# Mutating a minibinder against a DUF1643 domain-containing protein

A phenylalanine at the end of a helix marks the site studied here, with neighboring strands and loops around it. The target is a DUF1643 domain-containing protein from Eubacteriales, possibly a single domain of it, and the binder is an 80-residue minibinder. Every structure and binding outcome described here is computed rather than measured.

Target sequence: MDKVKPVNRRLEIRTKSGEYSCRDKNRERLSVYWESDFDGKAVAIGINPSKANDKRSDNTLTKLGRFLDAFGFDEFLMLNIFESYAPHQPDINKKAKTNFEKYKQEFEDAKAIFVVWGVKQNDYLTEKEAVLTLLEEYKNKLFCLQTPSGNKPAHPSRIDYASYKVTSFY

Starting binder: MKYKVRADKGVKVVGVILTKTKSGKYRFFVWLKDEDGNEPTVFQVTIPEKDASKNRFEFEVKIKDKNGKLIKVNVTIEVE

The binder initially meets the target mainly through its second and third strands. Each trial mutates the best design so far and is compared with it.

## 1. Positions 21 and 43

With asparagine in place of Thr21 and histidine in place of Phe43, predicted binding is stronger. On the second strand, Thr21 touches the target's Phe38, while Asn21 also reaches Asp37, a loop residue that may suit its polar amide. On the fourth strand, Phe43 has no steady partner and His43 only grazes the target's Met1. The binder's Thr19 and Lys20 lose some contacts. Neither mutation can be credited alone, and both are carried forward.

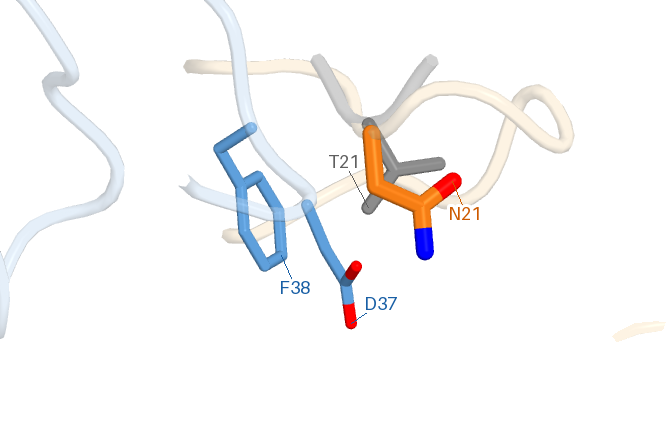
Asparagine in place of Thr21 beside Asp37 and Phe38, with the old side chain gray, the new one orange and target residues blue. In every panel, a dashed line is a polar contact in that particular model; the description keeps to bonds found in a majority of the models.

## 2. Positions 39 and 43

Tyrosine in place of both Glu39 and His43 is predicted to weaken binding greatly. Loop residue 39 trades a light touch on the target's Gln146 for packing on Lys165, and Tyr43 rests on the target's Asn8. These new contacts do not explain the loss, and the pair is dropped.

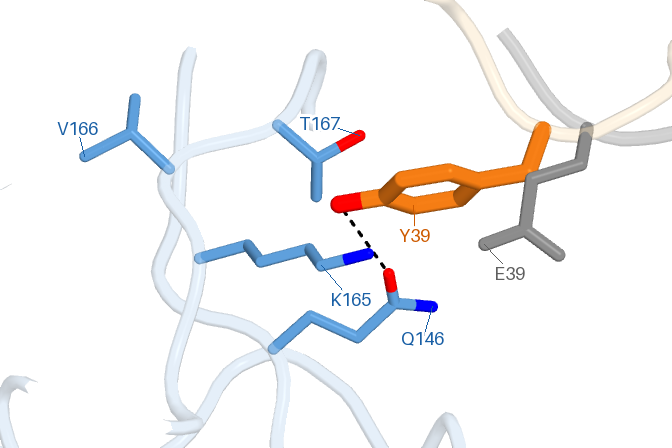
Tyrosine in place of Glu39 near the target's Gln146 and Lys165, with the old binder overlaid on the new pose.

## 3. Positions 29 and 43

Histidine in place of Phe29, with leucine in place of His43, scores below the best design so far. On the third strand, Phe29 spans the target's Val4 and Phe71, but histidine keeps only Phe71. Leu43 finds no steady partner. A smaller, more polar ring may suit this hydrophobic patch less well, though either mutation could be responsible. Neither is kept.

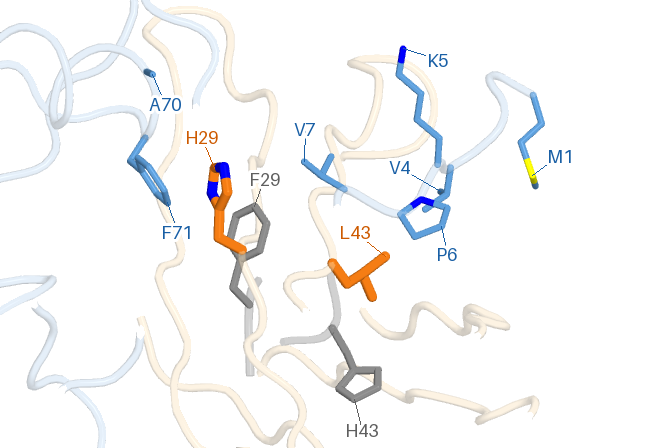
Histidine in place of Phe29 and leucine in place of His43, with the target's Met1, Val4 and Phe71.

## 4. Positions 17 and 39

Predicted binding is far weaker with leucine in place of Ile17 and alanine in place of Glu39. The complex cannot be modelled with confidence, so no new contacts can be read. Ile17, on the second strand, sits among the target's Phe71, Phe73, Ala112 and Phe143, whereas Glu39 merely brushes Gln146. Isoleucine's shape and strand preference may therefore matter, but the mutations are not separated. Both are discarded.

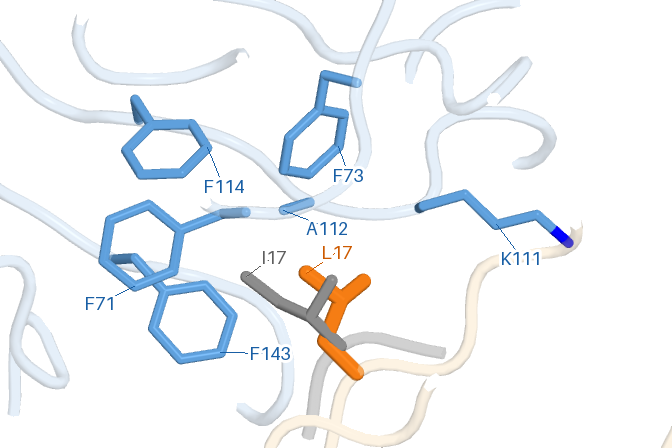
Leucine in place of Ile17, with the target's Phe71, Phe73, Ala112 and Phe143.

## 5. Positions 31 and 43

Phenylalanine in place of both Trp31 and His43 is predicted to weaken binding. Trp31, on the third strand, lies against the target's Phe71, Phe143, Val166 and Thr167 and hydrogen-bonds to the Val166 backbone. Phe31 has no donor group and loses both that bond and Phe71. This plausibly outweighs the packing of Phe43 on the target's Met1, although the effects are not isolated. The pair is set aside.

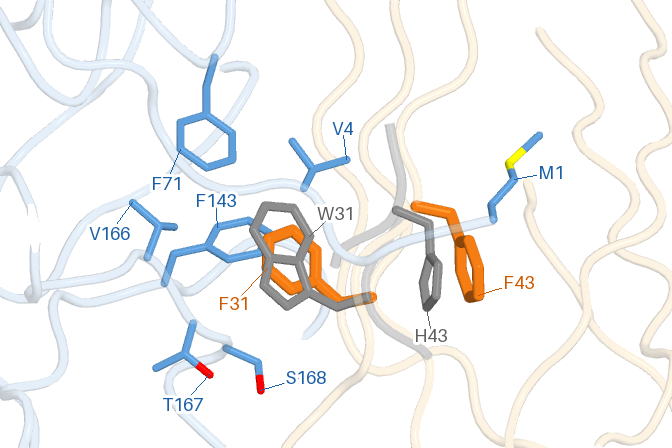
Phenylalanine in place of Trp31 and His43, with the target's Met1, Phe71, Phe143 and Val166.

## 6. Position 39

Glutamine in place of Glu39 leaves predicted binding essentially unchanged. Both side chains just skim the target's Gln146, suggesting that the negative charge contributes little. Glu39 stays.

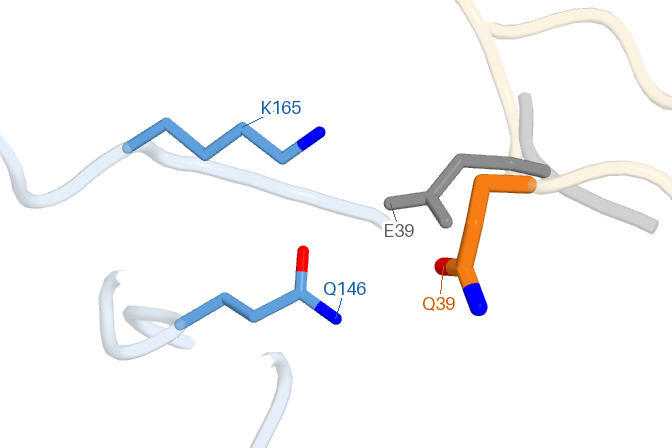
Glutamine in place of Glu39 near the target's Gln146 and Lys165.

## 7. Position 44

Histidine in place of Gln44 scores about level with the best design so far. Gln44, on the fourth strand, has no steady partner, while His44 packs on the target's Val7 and forms a backbone hydrogen bond with it. The pose shifts, however, and the binder's Phe29 and Val42 leave the target's Val4. Gains and losses may cancel, and Gln44 remains.

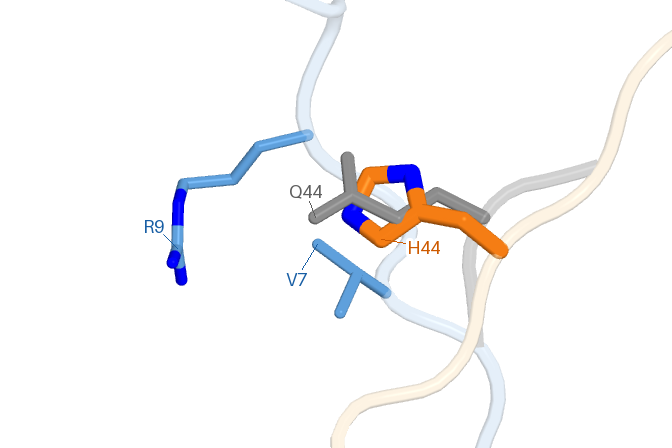
Histidine in place of Gln44 near the target's Val7 and Arg9, with the old binder overlaid on the new pose.

## 8. Position 52

Leucine in place of Ala52 is predicted to strengthen binding. Neither residue, in the binder's helix, makes steady contact with the target. Elsewhere, the binder's Lys20 regains a backbone hydrogen bond with the target's Asp39, and the binder's Glu39 hydrogen-bonds to Gln146. Leucine might steady the binder's fold, but no direct contact explains the gain. Leu52 is carried forward.

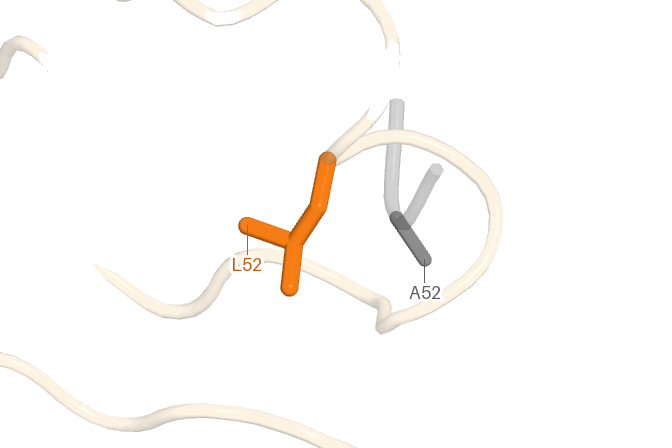
Leucine in place of Ala52, with the old binder overlaid on the new pose and no target residue close enough to draw.

## 9. Positions 15 and 21

With isoleucine in place of Gly15 and valine in place of Asn21, predicted binding is weaker. Gly15, on the second strand, scarcely touches the target, but Ile15 packs on its Lys111, Ala112 and Phe143. The pose shifts, and the binder's Ile17 leaves Ala112 and Phe143, as though crowded out. Val21 also loses the target's Phe38 and only grazes Asp37. Either change could be costly, and neither is kept.

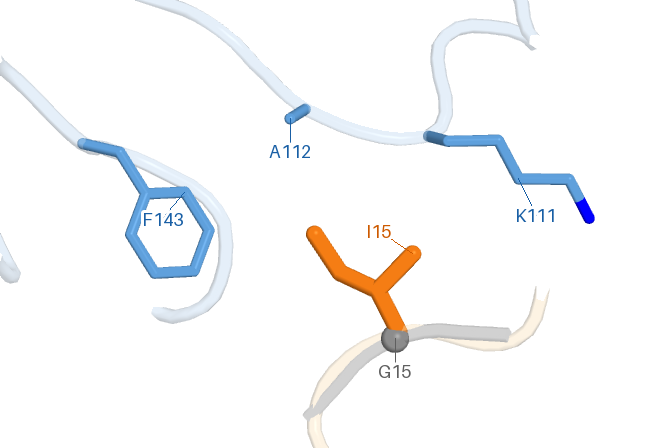
Isoleucine in place of Gly15 by the target's Lys111, Ala112 and Phe143, with the old binder overlaid on the new pose.

## 10. Position 27

Predicted binding holds steady with isoleucine in place of Arg27. This third-strand arginine packs on the target's Phe38 and hydrogen-bonds to the Ala70 backbone. Isoleucine keeps only the packing, while the binder's Glu39 gains a salt bridge with the target's Lys165. The bond to Ala70 appears dispensable, but Arg27 is retained.

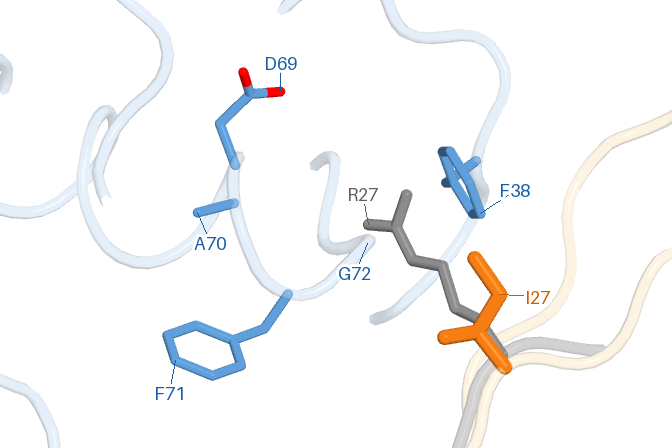
Isoleucine in place of Arg27 near the target's Phe38 and Ala70.

## 11. Position 39

Arginine in place of Glu39 scores about the same as the best design so far. A hydrogen bond to the target's Gln146 gives way to bonds with the backbone of its Pro148 and Ser149. Since even charge reversal is tolerated, this loop position seems to accept varied long polar side chains. The mutation is not adopted.

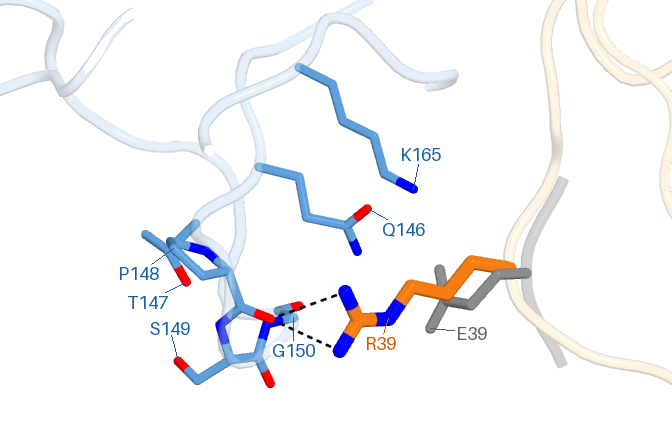
Arginine in place of Glu39 near the target's Gln146, Pro148 and Ser149.

## 12. Position 20

Aspartate in place of Lys20 is predicted to weaken binding. This second-strand residue keeps its backbone bond with the target's Asp39 and adds a salt bridge to Lys111. However, the binder's Asn21 loses the target's Asp37, and its Phe29 and Val42 lose Val4. Those losses, or a negative charge beside an acidic loop, may outweigh the bridge. Lys20 stays.

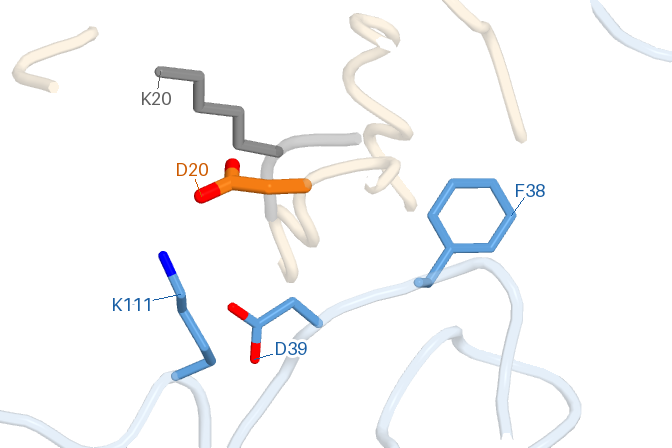
Aspartate in place of Lys20 with the target's Phe38, Asp39 and Lys111.

## 13. Position 27

Threonine in place of Arg27 scores below the best design so far. It loses both the target's Phe38 and the bond to Ala70. Because isoleucine gives up that bond without penalty, the likelier cause is that threonine offers too little hydrocarbon to cover Phe38. It is dropped.

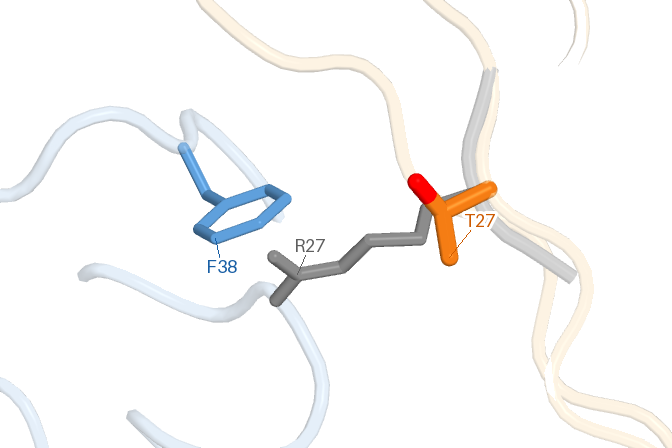
Threonine in place of Arg27 near the target's Phe38, with the old binder overlaid on the new pose.

## 14. Positions 17 and 43

Tyrosine in place of Ile17, with glutamate in place of His43, makes predicted binding far weaker. Tyr17 hydrogen-bonds to the target's Phe71 backbone and packs on Phe73 and Lys111, but leaves Ala112 and Phe143. The binder's Thr19 and Trp31 lose their bonds to the target's backbone. Glu43 engages the target's Met1 and Lys3, where histidine only brushes Asp2. The large ring may fit poorly at position 17, though glutamate could share the blame. Both are discarded.

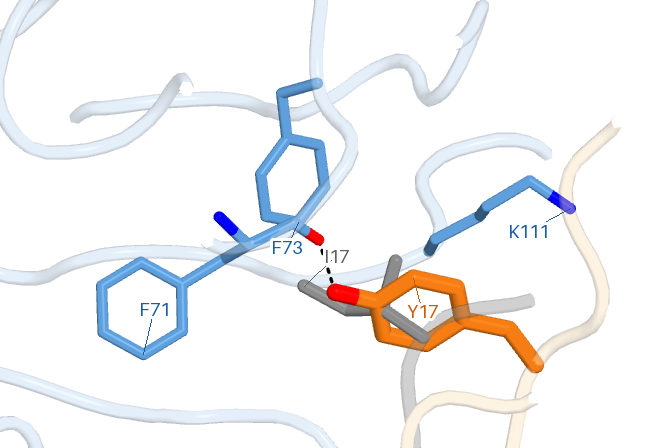
Tyrosine in place of Ile17 by the target's Phe71, Phe73 and Lys111, with the old binder overlaid on the new pose.

## 15. Position 31

With tyrosine in place of Trp31, predicted binding is stronger. Unlike phenylalanine, tyrosine keeps all of tryptophan's partners, including the target's Phe71 and the hydrogen bond to the Val166 backbone. The binder's Val16 gains a backbone bond with the target's Asn140, and its Thr19 now packs on Phe71. A slimmer ring that still carries a donor may let the second strand settle closer. Tyr31 is kept.

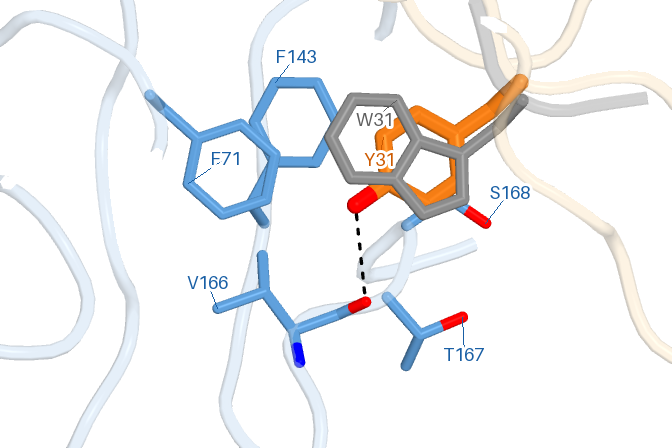
Tyrosine in place of Trp31 with the target's Phe71, Phe143, Val166 and Thr167.

## What the predictions favor

The best design overall comes from trial 15 and carries Asn21, Tyr31, His43 and Leu52. It scores far above the starting binder, and its interface is modelled with confidence.

Final binder: MKYKVRADKGVKVVGVILTKNKSGKYRFFVYLKDEDGNEPTVHQVTIPEKDLSKNRFEFEVKIKDKNGKLIKVNVTIEVE

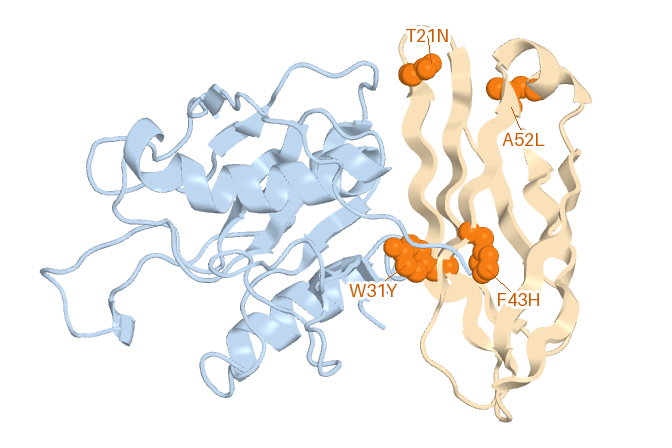
The final complex, with the target pale blue, the binder pale orange and side chains that differ from the start as orange spheres.

The predictions favor a hydrophobic cluster around the target's Phe71 and Phe143, supplied by the binder's Ile17, Phe29 and Tyr31, although the evidence for the first two comes from paired mutations. Position 31 appears to need an aromatic ring that can donate a hydrogen bond to the target's Val166, with tyrosine preferred to tryptophan. Position 27 needs enough hydrocarbon to cover the target's Phe38, as arginine and isoleucine provide.

Around this core, the binder's Val16, Thr19, Lys20 and Lys22 hydrogen-bond to the target's backbone, and Asn21 lies against its Asp37 and Phe38. Binder position 39 accepts glutamate, glutamine or arginine. Leucine is favored at 52, away from the interface, while the value of His43 is never isolated.

The predictions argue against aspartate at binder position 20 and threonine at 27. Less certainly, they disfavor bulk at 15, leucine or tyrosine at 17, valine at 21, histidine at 29 and phenylalanine at 31. New contacts that displace existing packing bring no predicted gain at this site.